Designing a minibinder against an IrrE N-terminal-like domain

How does a small protein hold on to a surface that is oily in some places and charged in others? That is the problem posed by this site on the IrrE N-terminal-like domain-containing protein from Citricoccus. It offers a strand with backbone groups available for hydrogen bonding, a cluster of histidines and glutamates, and a helical face rich in leucine. A binder has to cover the nonpolar parts while paying for every polar group it takes out of water. Every structure here is computed, and every conclusion about binding is a prediction, with no measurement behind it.

The target sequence: MPERIAAALGIPVLAARLPINLAGVTDGSRIWVDDRLTEVERRCAIAHELVHIDAGHTHHQPPKIETWVRRQAAEWLIPWEALWRHRHVVNLHELADHLEVTHPVLLDRLHHLTDHQKHQLAEGLAP

The starting binder, 64 residues long: MTEEEYLKLNLTEFDDNDEEIDQLEEEIMKELGFSSGGGSSDDEYRRRRRELRRERRERRRRRR

A model of the two together, with the target as the first chain:
């Protein structure tokens, strides 16, 4: 889905052997993704870079802004309805697999839930 | 493009700090009642993280 959004917006997504610890990078117009990524990792990396592009970022952002970007990407990749539908899955890695996101993205999503949403999920997980 | 040029752009990193991820995971498990570990998905995730970490350290040594 993020890849289709990039295509619809005319944003090229290019595979490259990126340095060391980079999964993806954008200059504000194009997205490069590391060619060693799994499909799920690629999906998450593209979503993250699209958030940067949508926000008008063309260069490295401070940690607070990066945290905001991660939150936006996680909320986009995991709508509340999807999380609610899979609420019975108690293992975080299995849940991430069902949601087709990486483990860190799922953690970001859960971390930024409202108190009301957290309460709803906690009740749904109870046996 | 050079490494320096990539590093100036907007980046999604492979997470270098498993401690931060583990701490966040623990907080979520405690707060919401989720679990982790014991599954093939958990084993696969941890294996991949270790491989990426190892490759990163090796590249650094070779470039110095």
């Amino acid at each position: 889905m993020p890849e289709r959004i990039a295509a619809a917006l005319g944003i090229p997504v290019l595979a490259a052997r990126l340095p060391i610890n980079l999964a993806g990078v954008t200059d504000g117009s194009r997205i490069w993704v590391d060619d060693r990524l799994t499909e799920v990792e690629r999906r998450c990396a593209i979503a993250h870079e699209l958030v940067h592009i949508d926000a008008g970022h063309t260069h490295h952002q401070p940690p607070k802004i990066e945290t905001w970007v991660r939150r936006q990407a996680a909320e986009w990749l995991i709508p509340w309805e999807a999380l609610w539908r899979h609420r019975h899955v108690v293992n975080l890695h299995e849940l991430a697999d069902h949601l087709e996101v990486t483990h860190p993205v799922l953690l970001d999503r859960l971390h930024h839930l409202t108190d009301h949403q957290k309460h709803q999920l906690a009740e749904g997980l109870a046996p | 493009m050079t490494e320096e040029e990539y590093l100036k752009l907007n980046l999604t990193e492979f997470d270098d700090n498993d401690e931060e991820i583990d701490q966040l995971e623990e907080e979520i498990m405690k707060e919401l009642g989720f679990s982790s570990g014991g599954g093939s998905s958990d084993d696969e995730y941890r294996r991949r993280r270790r491989e990426l970490r190892r490759e990163r350290r090796e590249r650094r040594r070779r470039r110095r």

In the starting model, the binder's first helix leads into a short strand, around residues 11 to 13, that pairs with the target's strand at A23 to T26. The second helix and the loop after it lie across target L107, L110 and L92. The third helix runs past target H93 and E41. Each step makes substitutions in the running best, which at first is this starting design.

What happens with F14L+R64Q? Predicted binding is about the same, and neither substitution is kept. Binder F14 lies against target N21, L22, A23 and L37 and makes a backbone hydrogen bond to N21. Leucine keeps that bond and all but the N21 side-chain contact, while binder D15 and R56 pick up interactions with N21. Position 64 has no steady contact either way. A smaller nonpolar group appears able to stand in for the ring.

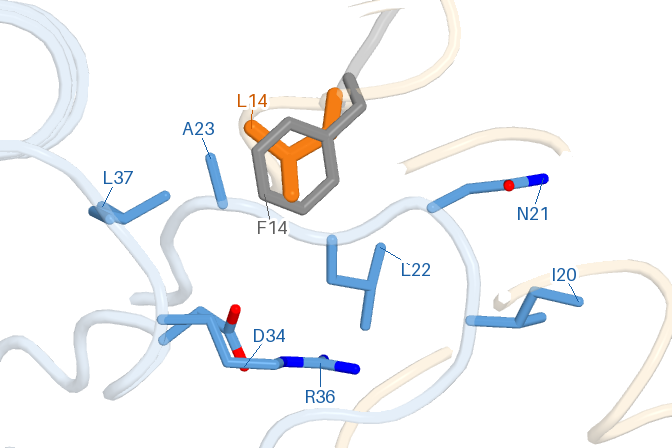
F14L beside target N21, L22, A23 and L37, with the old side chain gray, the new one orange and target residues blue. The close-ups each come from a single predicted structure, whose polar contacts are dashed; the text follows the consensus of the predictions, so the two can differ.

Next, what does N10L do? It is predicted to weaken binding greatly, and the model can no longer place the binder reliably. Binder N10 sits in the loop entering the strand, among target T26, H52, H57 and H59. It pairs with the T26 backbone and hydrogen-bonds to the backbones of H57 and H59. Leucine's side chain cannot make such bonds, and its branched end may also fit this corner poorly. N10 stays.

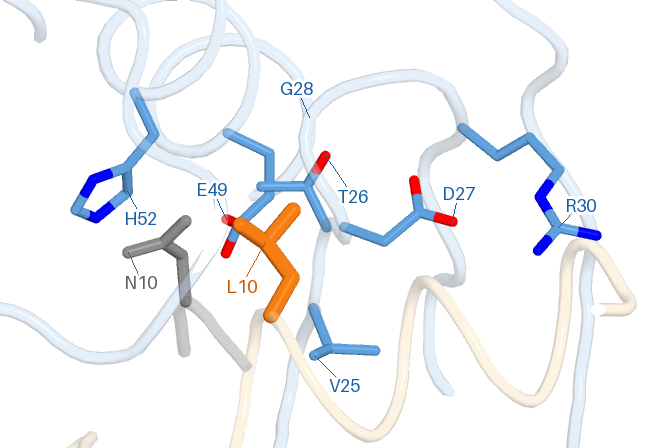
N10L laid onto the earlier pose, near target V25, T26, E49 and H52.

How does the third helix respond to R46N? The predicted effect is neutral, so the running best stands. Neither arginine nor asparagine has a steady partner on the target. Nearby, binder S41 loses its interactions with target H93 and D97, and binder D42 its hydrogen bond to H93, at no evident cost. Those polar contacts may be individually dispensable.

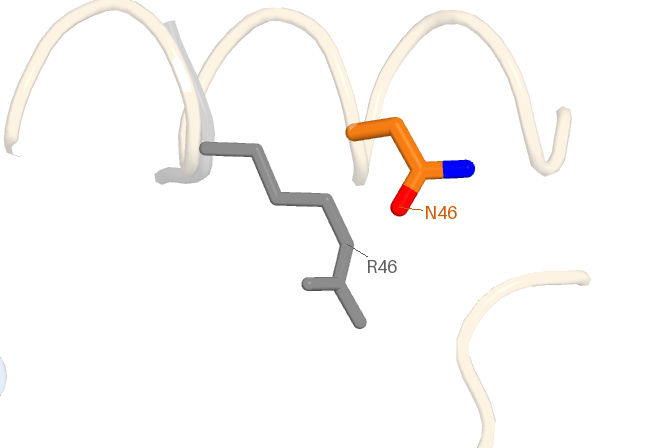
R46N, with the old binder laid onto the new pose and no target residue close enough to draw.

And if a charge is reversed, with E31R? This variant is less likely to bind, by the model, and is set aside. Binder E31, on the second helix, forms a salt bridge with target K118. Arginine would put one positive charge beside another. The variant's placement is too uncertain to read contacts from, so repulsion is an inference, though a natural one.

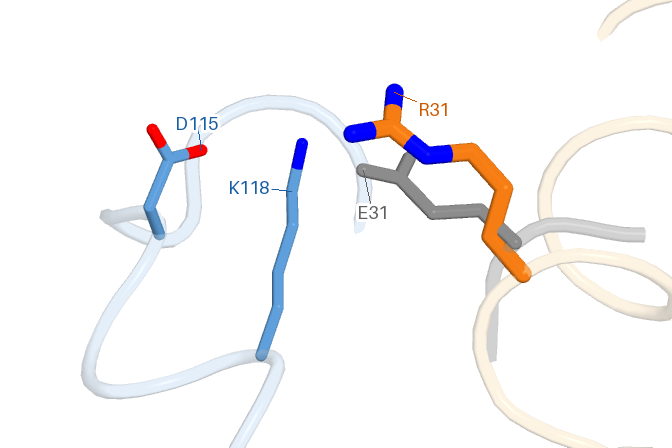
E31R with target D115 and K118.

What comes of F34A? The result is a predicted loss, with no dependable bound arrangement. In the loop after the second helix, binder F34 nestles among target V90, L92, L95, L110 and L125. A methyl group has little of the ring's reach and would probably leave this nonpolar pocket mostly empty. Phenylalanine remains.

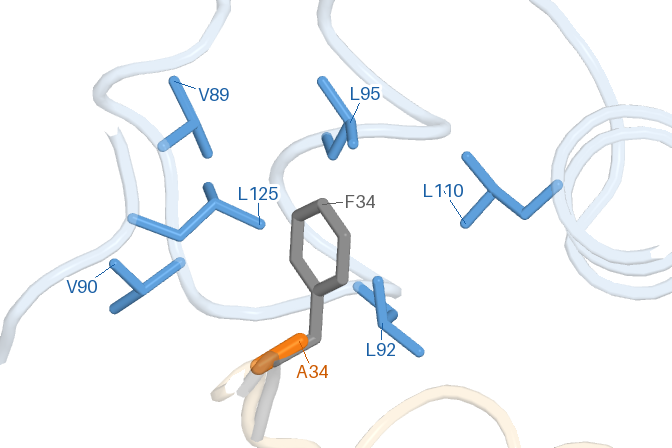
F34A among target V90, L92, L95, L110 and L125.

How does L32Y, close by, fare? It underperforms in silico and is dropped. Binder L32 rests against target L110 and K118 at the end of the second helix. Tyrosine is longer and more rigid and carries a hydroxyl, so it may crowd a space that suits leucine. The model settles on no clear pose that could confirm this.

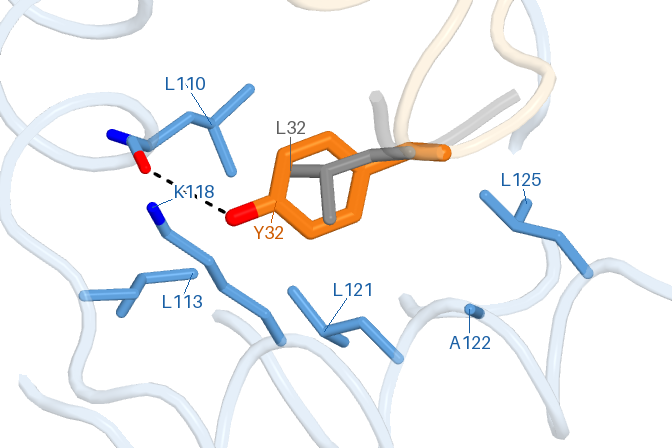
L32Y near target L110, L113, K118 and L121.

What about the pair E13P+I21L? The prediction hardly moves, and both are left behind. At binder position 13, in the strand, proline only grazes target N21, L22 and A23, as glutamate did. On the second helix, binder I21 is at the fringe of target H103, P104 and L107, and leucine makes firmer contact with P104. That contact brings the pair no net advantage.

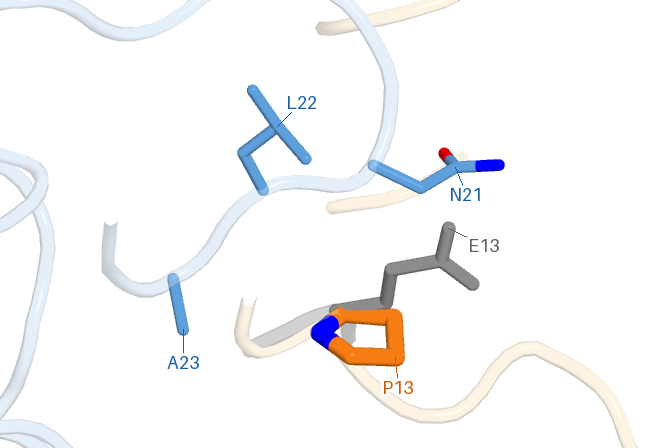
E13P with target N21, L22 and A23.

Does E13M make a difference? It leaves predicted binding essentially level and is not adopted. Methionine's flexible side chain settles against target N21 and L22. Meanwhile binder L7 trades target L22 for I20, which binder E3 also reaches. With glutamate, proline and methionine all tolerated, position 13 seems to be an edge position that asks little of its side chain.

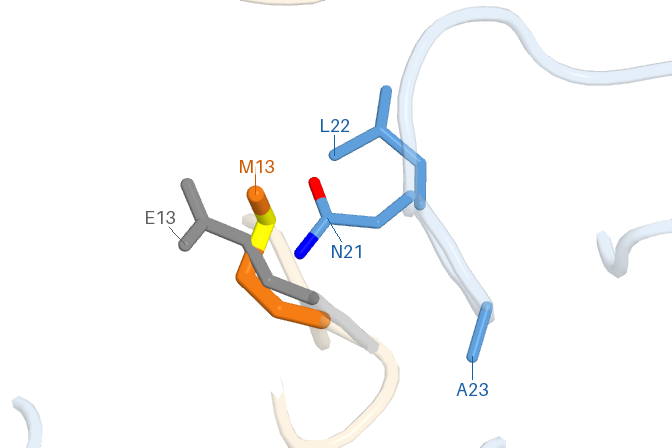
E13M with target N21, L22 and A23.

Returning to position 34, what does F34E bring? The predicted effect is strongly negative, and the binder loses any well-defined placement. Glutamate would bring a carboxylate into the target's valine and leucine pocket, where nothing obvious compensates for its lost water. Alanine presumably just leaves a gap, whereas glutamate adds the price of burying a charge, which fits its larger penalty. F34 is retained.

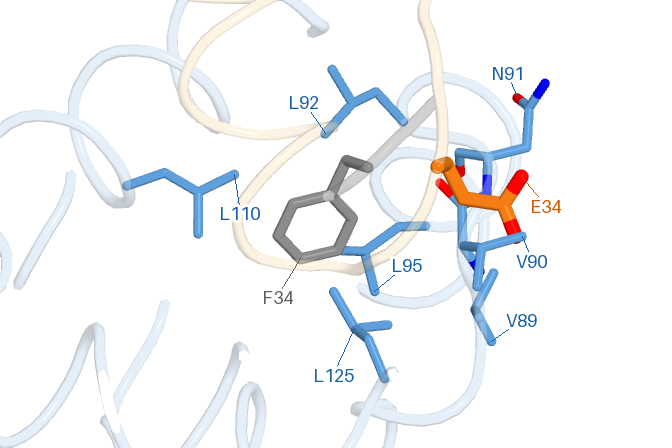
F34E laid onto the earlier pose, among target V90, L92, L95 and L110.

What follows from N10P+T12I? Together they are predicted to strengthen binding, and they become part of the running best. Binder P10 gives up asparagine's hydrogen bonds to target H57 and H59, but keeps the backbone bond to T26 and the surrounding contacts, and adds T58. In the strand, binder I12 loses threonine's side-chain hydrogen bond to target E49, preserves the backbone bonds to A23, G24 and E49, and newly reaches A45.

Proline may brace the loop, and isoleucine, branched like threonine, suits a strand while covering more nonpolar surface. This step cannot divide the credit between them. It does suggest that lost hydrogen bonds alone do not explain N10L, since proline loses them too.

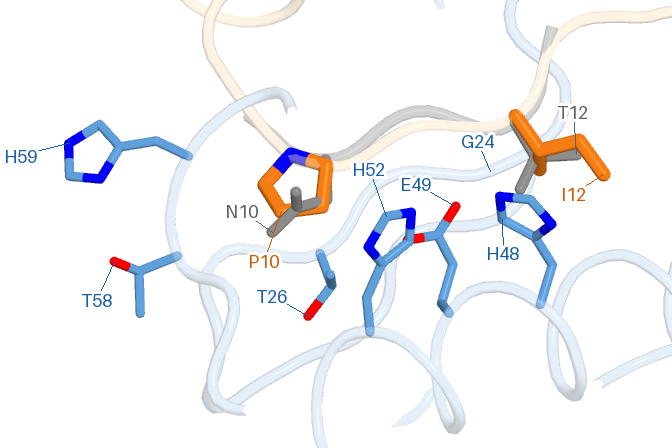
N10P+T12I with target G24, T26, H48, E49, H52, T58 and H59.

Just upstream, what is the effect of K8H+L9S? The pair underperforms the running best in silico and is discarded. Binder K8 had a backbone hydrogen bond to target H60, and binder L9 lay against target V25 and D27. Neither replacement holds a steady contact. The binder shifts, so that its I12 takes over the T26 backbone bond from P10 and its Y6 leaves target L18 and V25. This stretch may help set the strand's register, though either substitution could be responsible.

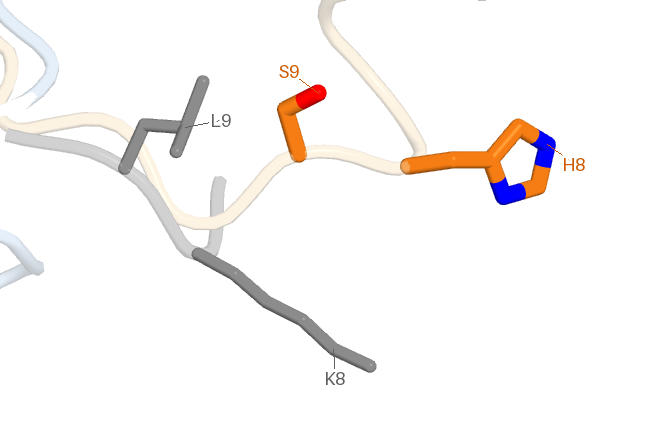
K8H+L9S, with the old binder laid onto the new pose and no target residue close enough to draw.

In this new background, how does P10L behave? It gives a large predicted loss, and again no trustworthy pose emerges. Proline's fit among target T26, H52 and H57 to H59 is evidently hard to reproduce. Leucine has now fared badly against both asparagine and proline. Both are compact and at home in turns, so size and backbone preference probably matter more here than polarity. P10 is kept.

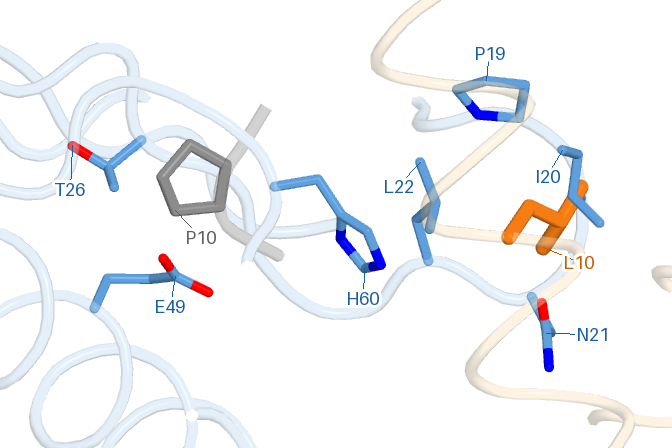
P10L laid onto the earlier pose, with target L22, T26, E49 and H60 among the residues drawn.

What does F14L do on its own? The design is more likely to bind, by the model, and L14 is carried forward. Leucine retains the backbone bond to target N21 and the contacts with A23 and L37. It sheds the ring's contacts with N21, L22 and D34 and reaches E41, perhaps fitting more comfortably. Why was F14L+R64Q neutral? Either R64Q masked a benefit or the benefit depends on P10 and I12, and these comparisons cannot say which.

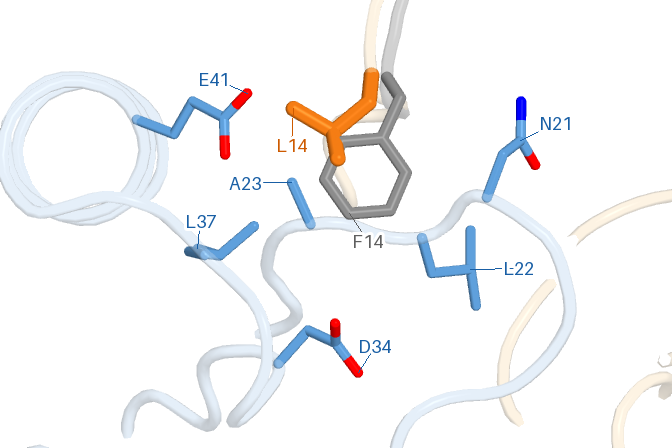
F14L with target N21, L22, A23, D34, L37 and E41.

Suppose threonine returns, through I12T? The predicted effect is negative, so I12 stays. Binder T12 recovers its side-chain hydrogen bond to target E49 but loses A45, and binder L14 slips off target E41. The strand's backbone bonds at this position are unchanged. This step isolates position 12 and supports isoleucine in its own right. Covering A45 appears to be worth more than a hydrogen bond that must compete with water.

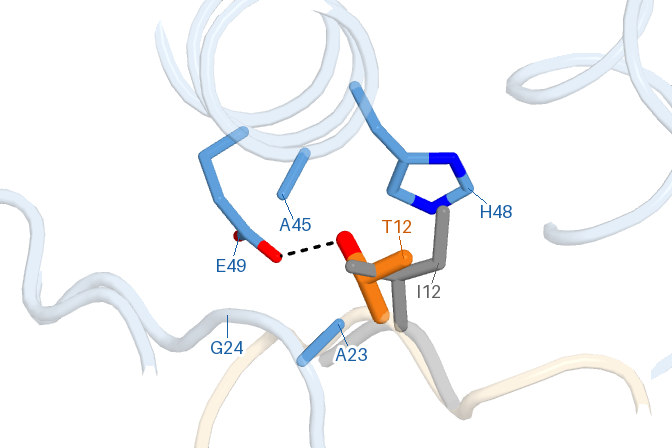
I12T with target A23, G24, A45, H48 and E49.

Where does L14E lead? The variant is far less likely to bind, by the model, and is rejected. Binder E14 loses the backbone bond to target N21 and the contacts with A23, L37 and E41, and only brushes L22. The whole binder moves, its E3 and Y6 losing contacts along target L18 to I20. A spot that accepts phenylalanine or leucine, and is bordered by target D34 and E41, is plausibly both too oily and too acidic for a carboxylate.

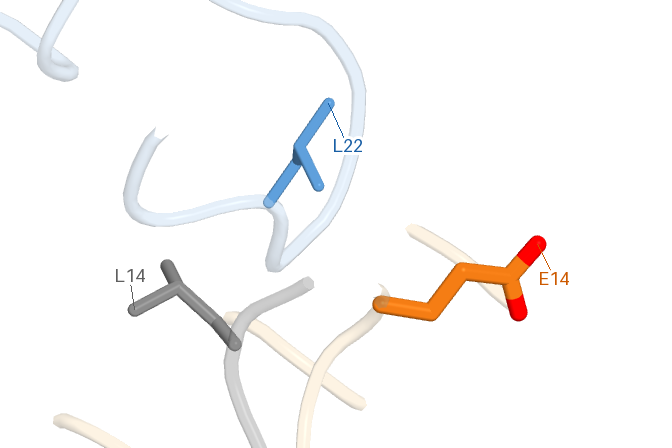
L14E, with the old binder laid onto the new pose, beside target L22.

On the third helix, what does Y45S change? It is predicted to weaken binding, and tyrosine is retained. Binder Y45 lies against target H93 and H103, while serine keeps no steady contact. Binder S41 and D42 also lose their hold on H93, and S41 its bond to D97. Similar neighboring losses cost little with R46N, which points to the aromatic ring itself as the likelier contributor.

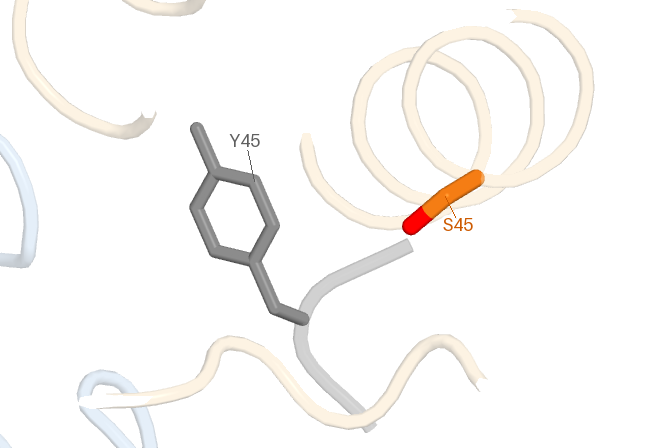
Y45S, with the old binder laid onto the new pose and no target residue close enough to draw.

And near the binder's tail, what of R63S? It yields a predicted gain and enters the running best. Binder R63 only skims target I20, serine has no steady contact, and binder F34 loses its contact with target L125. These changes do not explain the improvement. Less charge crowding in an arginine-rich helix is one untested possibility.

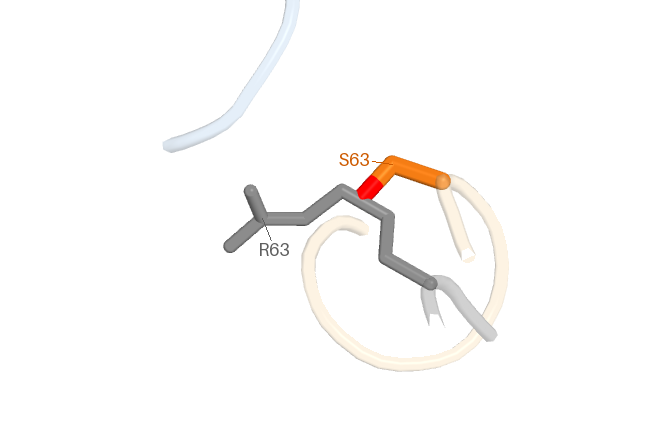
R63S, with the old binder laid onto the new pose and no target residue close enough to draw.

The best design overall is therefore N10P+T12I+F14L+R63S. It far outperforms the starting binder in silico, and its interface is modelled with confidence.

Its sequence: MTEEEYLKLPLIELDDNDEEIDQLEEEIMKELGFSSGGGSSDDEYRRRRRELRRERRERRRRSR

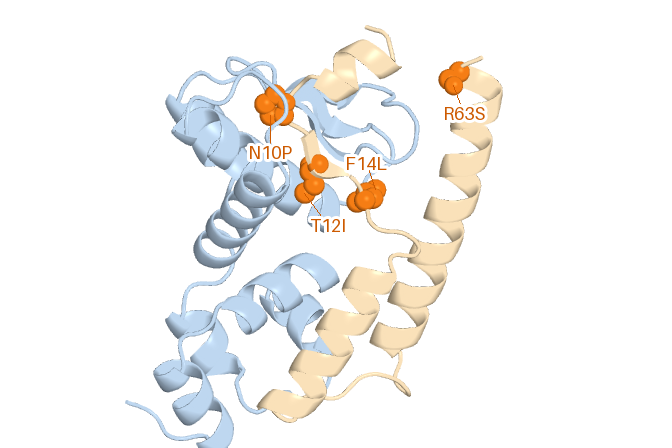
The final complex, with the target pale blue, the binder pale orange and the side chains that differ from the start as orange spheres.

So what does this target want? The predictions favor a binder strand paired by its backbone with target N21 to T26. Along it, they favor a compact turn residue at binder position 10, isoleucine at 12 to reach target A45, and leucine at 14 against target A23 and L37. K8 and L9 are best left together at the strand's approach. On the helical face, they favor binder F34 in the valine and leucine pocket, L32 against target L110, an acid at 31 facing target K118, and the Y45 ring against target H93 and H103.

Binder positions 13, 21, 46 and 64 tolerate the substitutions tried, and serine is preferred to arginine at 63 for unclear reasons. The predictions argue most strongly against leucine at 10 and glutamate at 14 or 34, and also against a positive charge at 31, tyrosine at 32, and small side chains at 34 or 45.